# Side-chain substitutions in a nanobody against a Chitinophaga helix-turn-helix protein

The target is a helix-turn-helix protein from Chitinophaga, or possibly one domain of it.

Target sequence: MAGKKSEKLDQEYYKRLGKRIKDLRISAGYKNADFFAYDHGIGRSQYSEYERGKDMRLSTLRKLAVAHGITVDVLLKGLA

Starting nanobody, numbered sequentially along the chain: QVQLQESGGGLVQPGGSLRLSCAASGLTSSIYAMGWFRQAPGKEREFVAMILVKLDLTDYADSVKGRFTISRDNGKNTVYLQMDSLKPEDTAVYYCAAGSRAGGYAFLESFYSSWGQGTQVTVSS

Computed backbone of the complex, before any changes:
Amino acid sequence: MAGKKSEKLDQEYYKRLGKRIKDLRISAGYKNADFFAYDHGIGRSQYSEYERGKDMRLSTLRKLAVAHGITVDVLLKGLA
Amino acid sequence: QVQLQESGGGLVQPGGSLRLSCAASGLTSSIYAMGWFRQAPGKEREFVAMILVKLDLTDYADSVKGRFTISRDNGKNTVYLQMDSLKPEDTAVYYCAAGSRAGGYAFLESFYSSWGQGTQVTVSS
């Protein structure tokens, strides 16, 4: 029970982060996710999965923060 | 293409409060971030606060964290800087800035393409 509840909470957090990075991409003027990923050196197939709530490496998270001109703590603000 | 107008500067005693406003006009749908910078006499202009306008994500210079709050008006292209617990070292000309996402970080001047004329804030000792 504890493991399944923890996994569900993690998946919900990843989905909130995915929605935020999608909202940031659109706010930055990128209608196309592949174009955003290309411009910022993120694997295009992987990037679409991150927007849908896949877990990512810290290095990818740092790339996303840099791509939006913010720090990681600002990127994650209010998601918990 | 974006015009910025600051207001709300003035003279205040240490410990006092002041609220700055920055109204944006023109091609405002292109604005990704807005920020406040300040320049004290004889010093370089420095970052104060920023907001990513559509998501309301904010950041602050360490020197103003907990004392200053950036916010924006719902439905309008106006951002505010609420300045509380003011100190003499906060004395500066405060500039509003707007950017449509350029390279770099939003705490750097180069991120911003449009600037206001500045408003003077003086905190008398």

All structures and binding changes described here are computational predictions, not experimental observations.

## Y105→W

Taken alone, Y105→W in the binder's CDR3 is predicted to bind the target more tightly than the starting design. Tyrosine lies against the target's loop residues G69 and I70. Tryptophan keeps both contacts and also reaches V66 in the preceding helix, so its larger ring system probably covers more of this nonpolar patch. The variant becomes the baseline, the design on which further substitutions are made and against which they are judged.

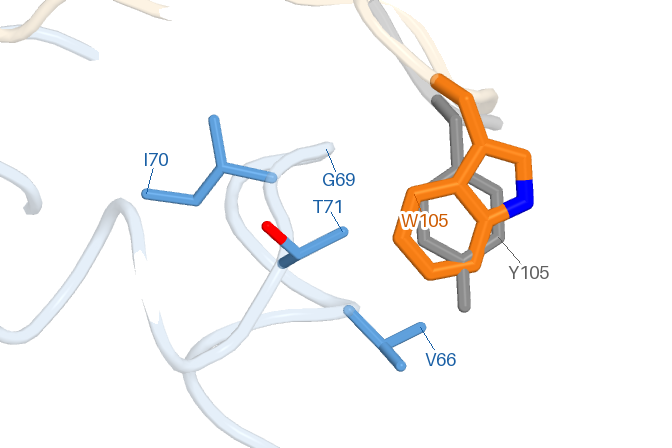
Y105→W beside target V66, G69, I70 and T71, with the old side chain in gray, the new one in orange and target residues in blue. Only one of the repeated predictions is pictured each time, with dashes for its possible hydrogen bonds; the text goes by what most predictions agree on, which may be fewer bonds.

## L55→N and R101→S

With L55→N in CDR2 and R101→S in CDR3, the predicted hold on the target is much looser. Leucine rests on target D23 and L24, whereas the polar asparagine retains only L24. Arginine contacts target A28 and hydrogen-bonds to the backbone of A67, while the short serine finds no stable partner. Binder L57 gains contact with target L24, apparently too little to compensate. Either substitution could be responsible, and neither is kept.

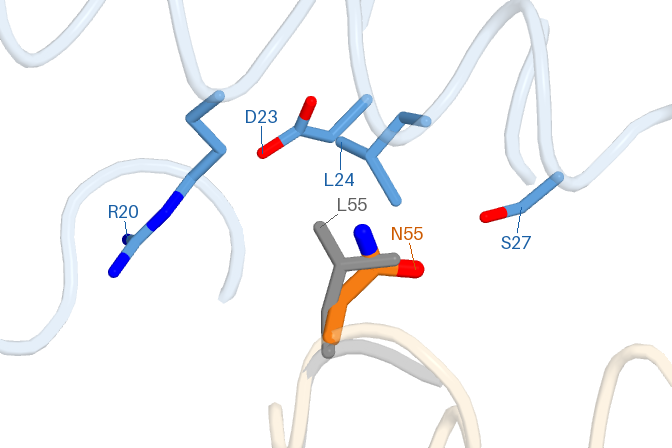
L55→N with target R20, D23, L24 and S27.

## R101→K

For the R101→K variant, modelled binding deteriorates. Lysine preserves the positive charge but loses both the contact with target A28 and the hydrogen bond to the A67 backbone. Charge alone therefore seems insufficient here, and arginine's flat, hydrogen-bonding end group may fit in a way that a flexible amine does not. The baseline keeps R101.

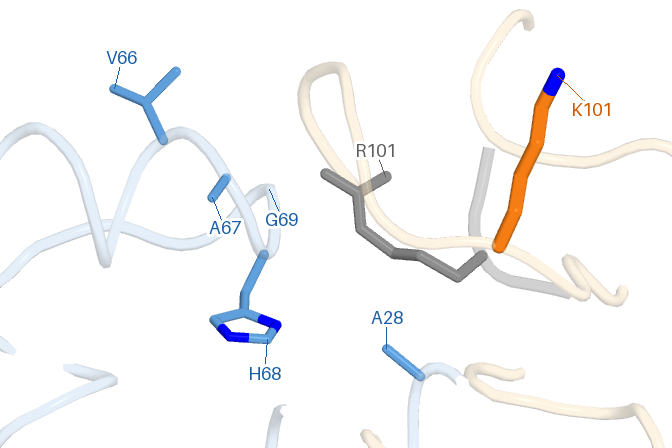
R101→K with target A28, V66, A67, H68 and G69.

## D59→E

Engagement of the target is predicted to wane sharply with D59→E in CDR2. Both acids lie against target V74, but with glutamate the neighboring binder residue T58 loses its backbone hydrogen bond to target K77. The extra methylene may displace this stretch of the binder, which would make a chemically conservative substitution costly. D59 stays.

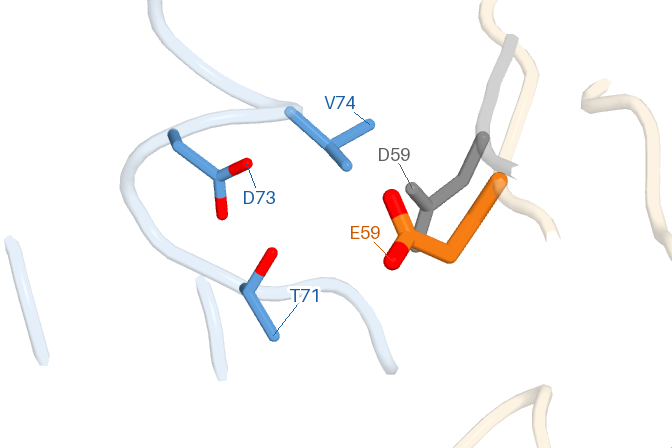
D59→E with target T71, D73 and V74.

## Y32→I

The Y32→I variant, altered in CDR1, is expected to bind less tightly than the baseline. Tyrosine sits on target S27 and A28 and hydrogen-bonds to the backbone of H68. Isoleucine only grazes the first two and cannot form that bond. A shorter, branched side chain probably lacks the reach of an aromatic ring, and the substitution is dropped.

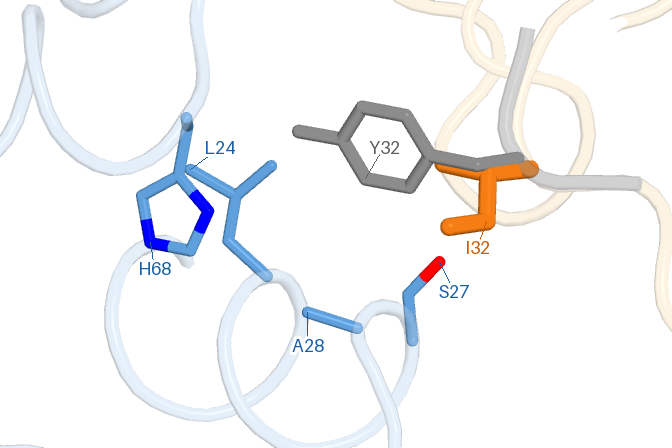
Y32→I with target L24, S27, A28 and H68.

## T58→A

T58→A in CDR2 leaves the modelled grip on the target much looser. Threonine hydrogen-bonds to target K77 through both its backbone and its side chain. Alanine makes neither bond and merely brushes V74.

The effects spread across the interface. Binder Y32 loses its bond to the target H68 backbone, and W105 loses contact with G69 and I70. Meanwhile binder M50 meets target I70, and binder G103 and G104 form backbone bonds with target A67 and G69, respectively. This rearrangement suggests that T58 helps set the position of the whole binder, and it is retained.

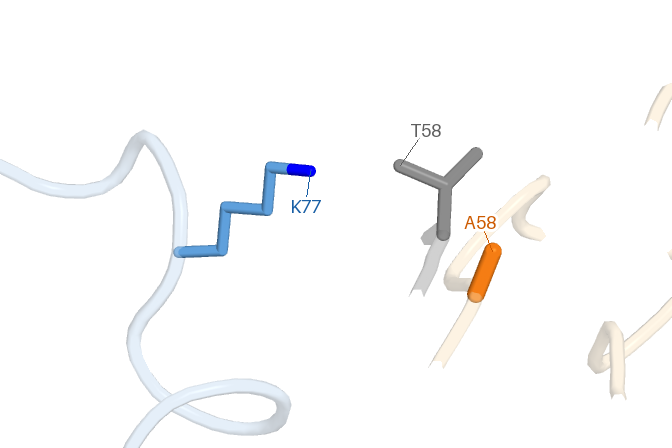
T58→A with target K77.

## R101→D

For R101→D, predicted binding worsens. Aspartate is short and, when ionized, has no side-chain hydrogen to donate to a backbone carbonyl. It keeps neither arginine's bond to target A67 nor its contact with A28. Binder A102 newly touches target H68, but this apparently does not make up the loss. The baseline is unchanged.

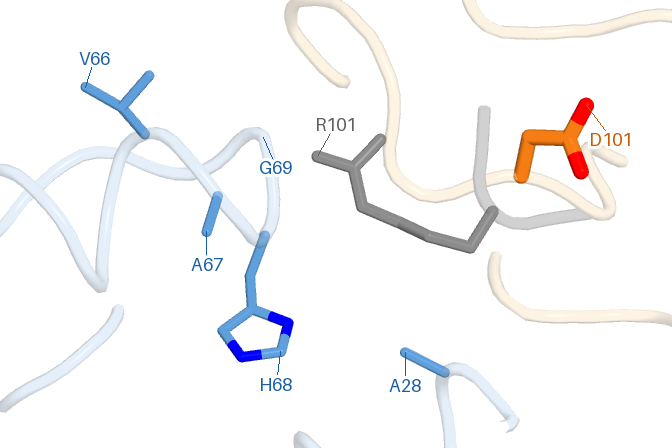
R101→D with target A28, V66, A67, H68 and G69.

## L57→R and R101→W

Computed engagement falls steeply when L57→R in CDR2 is combined with R101→W. In the baseline, L57 rests on target R20, and R101 meets target A28 and A67. The variant has no reliably predicted binding arrangement, so its contacts cannot be read. Charge repulsion near R20 and crowding by tryptophan are both conceivable, but cannot be separated. Both substitutions are discarded.

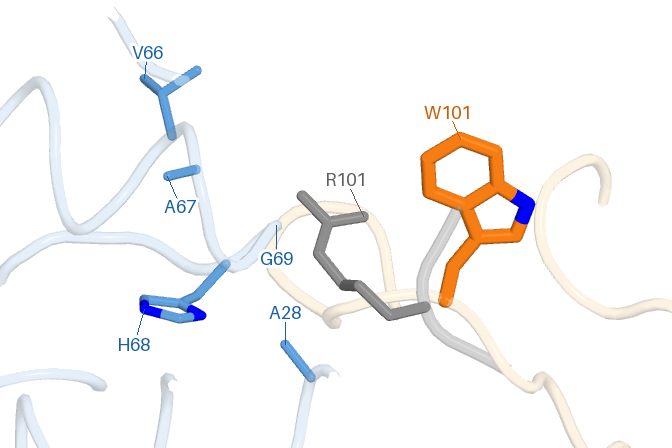
R101→W with target A28, V66, A67, H68 and G69, the variant being laid onto the baseline's pose.

## K54→I

On its own, K54→I in CDR2 is predicted to bind far less tightly than the baseline. Either side chain contacts target S27. Elsewhere, binder L55 gains contact with target R20, and Y32 loses its bond to the target H68 backbone. A branched, nonpolar residue may shift the loop or suit this polar spot poorly, but the contacts do not explain so large a loss. K54 remains.

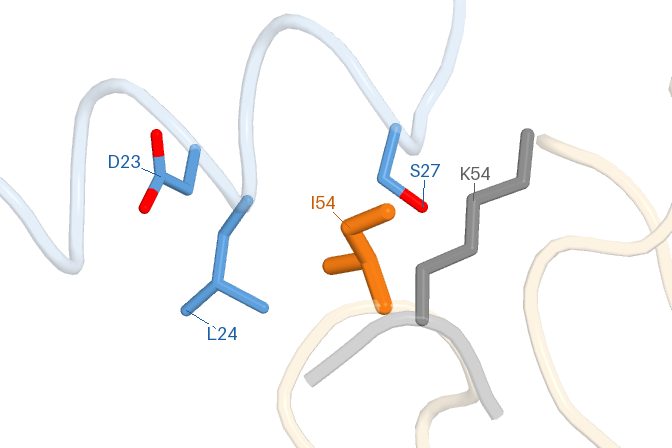
K54→I with target D23, L24 and S27.

## G104→A

The substitution G104→A in CDR3 loosens the predicted hold. Glycine and alanine each make only glancing contact with target G69, and binder A102 gains contact with target H68, so no lost interaction accounts for the result. Glycine permits backbone angles that other residues disfavor, and the loop may need that freedom next to W105. The baseline keeps G104.

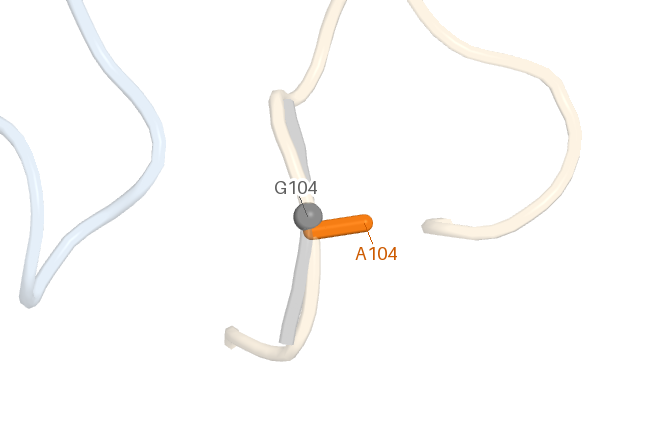
G104→A, with no target residue near enough to be drawn.

## K54→R and W105→Y

With K54→R and W105→Y together, modelled binding declines. Arginine contacts target S27 just as lysine does. The restored tyrosine touches only target I70, giving up tryptophan's contacts with V66 and G69. Undoing the earlier gain at position 105 plausibly contributes, although the effect of R54 is not isolated. Neither substitution is carried forward.

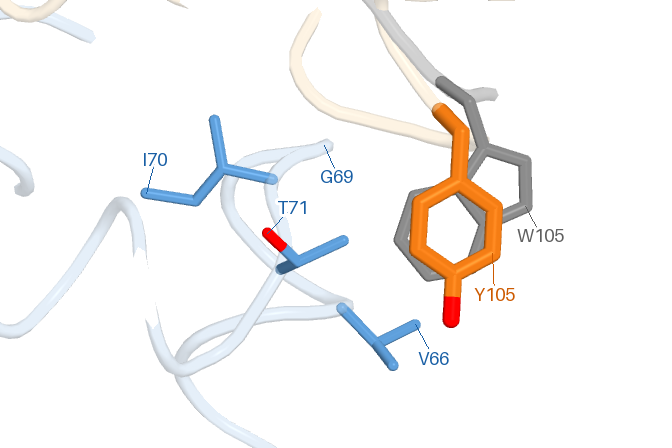
W105→Y with target V66, G69, I70 and T71.

## G104→L

Predicted engagement weakens greatly with G104→L. Where glycine skims target G69, leucine skims V66 and G69 without settling against either. The contacts again offer little explanation. Since alanine is also unfavorable, and leucine more so, the likely inference is that the loop accommodates side-chain bulk poorly at this position. Glycine is retained.

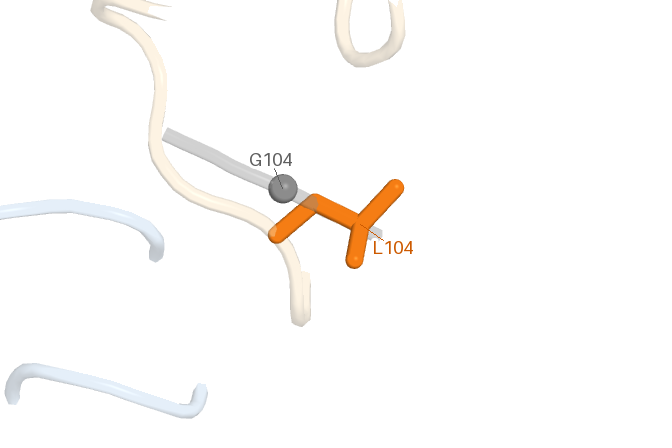
G104→L, with no target residue close enough to appear.

## L55→M and W105→Q

As a pair, L55→M and W105→Q are expected to bind much less tightly than the baseline. Methionine preserves leucine's contacts with target D23 and L24. Glutamine only brushes target G69, where tryptophan covers V66, G69 and I70, and binder G103 gains a backbone bond with target A67. The contacts point toward position 105, though this variant cannot apportion the loss. Both substitutions are set aside.

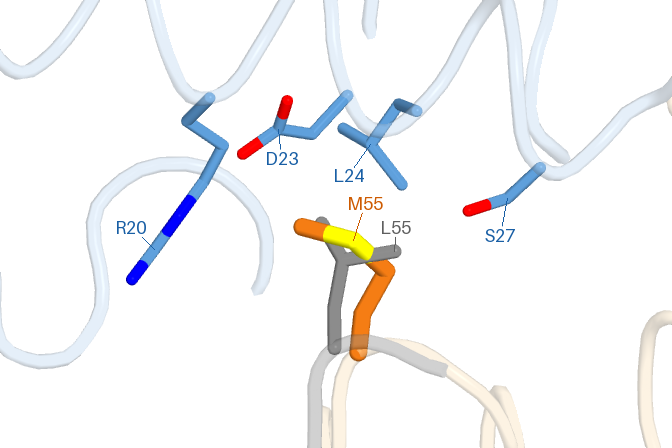
L55→M with target R20, D23, L24 and S27.

## L57→F

L57→F makes the computed hold on the target far looser. Leucine lies against target R20, but with phenylalanine the binder has no dependable predicted placement. Contacts therefore cannot explain the result, although the rigid, larger ring may simply not fit. The earlier variant containing R57 is likewise unplaced, which is consistent with a position intolerant of larger residues. L57 stays.

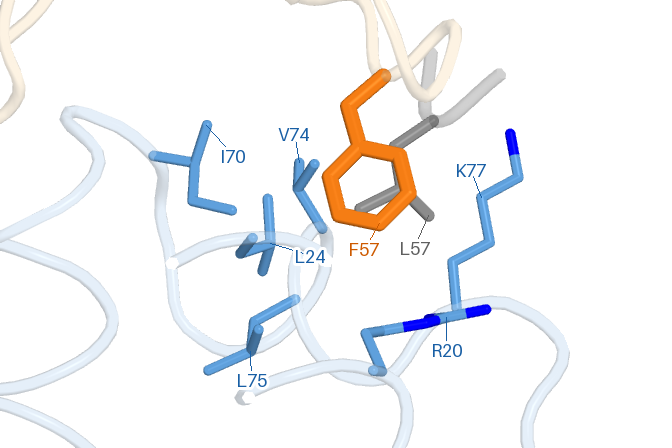
L57→F with target R20, L24, I70, V74, L75 and K77.

## W105→Q

For W105→Q alone, predicted binding deteriorates severely. Tryptophan's contacts with target V66, G69 and I70 shrink to light touches on V66 and G69. A flexible, polar amide seems a poor replacement for a broad ring on this nonpolar surface. This substitution is thus enough to produce a large loss without L55→M, whose own effect remains unknown. W105 is kept.

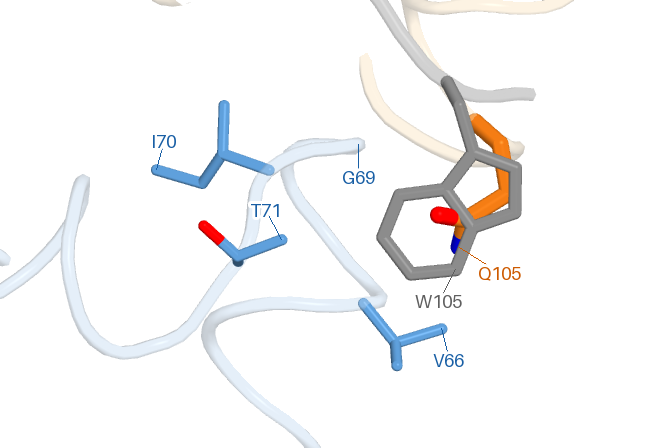
W105→Q with target V66, G69, I70 and T71.

## R101→H

Engagement of the target is predicted to strengthen with R101→H. Histidine keeps arginine's contact with target A28 and its bond to the A67 backbone, and adds a hydrogen bond to target H68. Binder Y32 loses contact with target S27 and A28, yet the balance is favorable.

Histidine and arginine both present planar, nitrogen-bearing groups, which lysine, aspartate and serine lack. Tryptophan has such a group too, but is bulkier and appears only in a double variant. Shape and hydrogen-bond geometry thus seem to matter more than charge. This variant becomes the baseline.

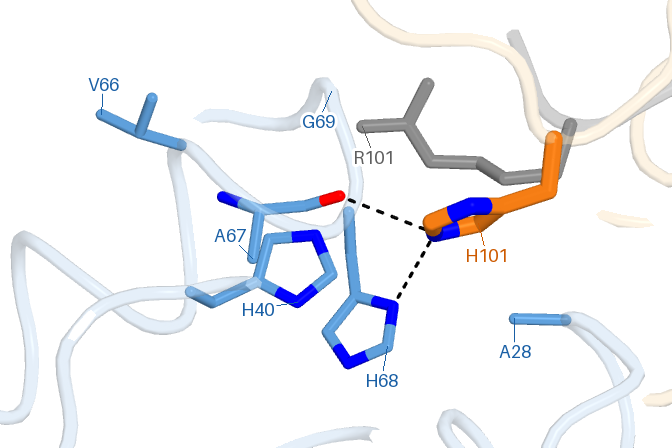
R101→H with target A28, H40, V66, A67, H68 and G69.

## Y32→F and E109→P

Together, Y32→F and E109→P in CDR3 are predicted to bind more tightly than the baseline. Here tyrosine contacts target H68 and hydrogen-bonds to its backbone. Phenylalanine gives up the bond but lies against target L24, S27, A28 and H68, while binder H101 also comes to rest on H68. Without its hydroxyl, the ring may seat more fully.

Neither glutamate nor proline at binder position 109 has a lasting target contact, though proline could stiffen CDR3. The gain cannot be assigned to either substitution alone, and both are carried forward.

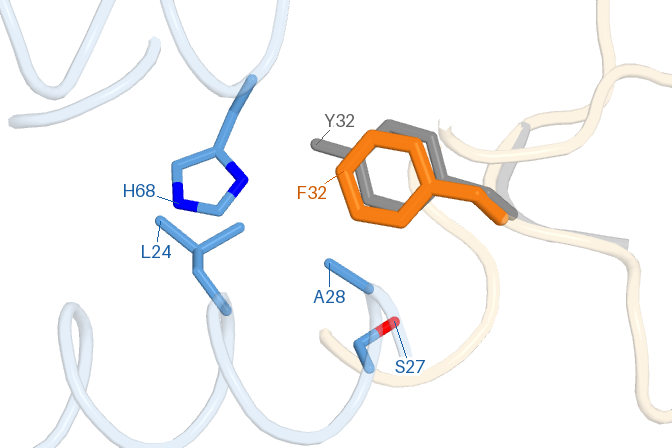
Y32→F with target L24, S27, A28 and H68.

## The resulting design

The best design overall carries Y32→F, R101→H, Y105→W and E109→P. It is predicted to bind far better than the starting nanobody, and its interface is modelled with confidence.

Final sequence: QVQLQESGGGLVQPGGSLRLSCAASGLTSSIFAMGWFRQAPGKEREFVAMILVKLDLTDYADSVKGRFTISRDNGKNTVYLQMDSLKPEDTAVYYCAAGSHAGGWAFLPSFYSSWGQGTQVTVSS

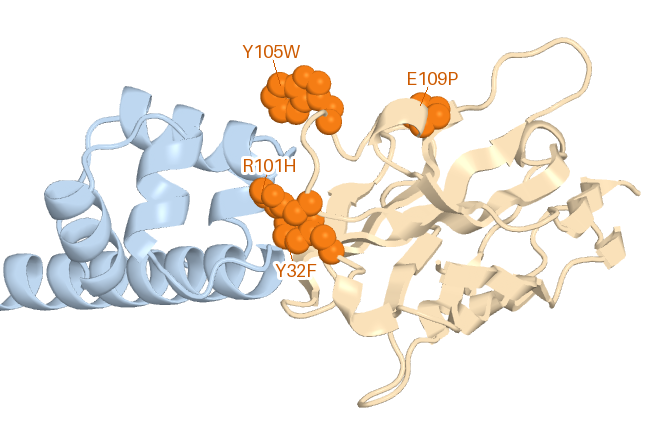
The final complex, with the target in pale blue, the binder in pale orange and the side chains that differ from the start as orange spheres.

## What the target wants from a binder

The predictions favor a broad aromatic side chain at binder position 105, with tryptophan the best of those tried for covering target V66, G69 and I70. Beside it, the backbone of binder A106 bonds to target G69. At 101 they favor histidine, which contacts target A28 and hydrogen-bonds to A67 and H68. At 32 they favor an aromatic ring against target L24, S27, A28 and H68, although phenylalanine's advantage over tyrosine is seen only alongside P109.

In CDR2, the predictions favor the original residues. T58 supplies two hydrogen bonds to target K77, and the short D59 lies against V74. K54 meets target S27, L55 covers D23 and L24, and L57 rests on R20. L52, which is never varied, contacts target I70.

The predictions argue against adding a side chain at G104, enlarging L57, lengthening D59 or removing the hydroxyl of T58. They also disfavor isoleucine at 32 or 54, glutamine at 105, and lysine or aspartate at 101. Preserving a charge is no safeguard in these models, where the reach and shape of a side chain appear to count for more.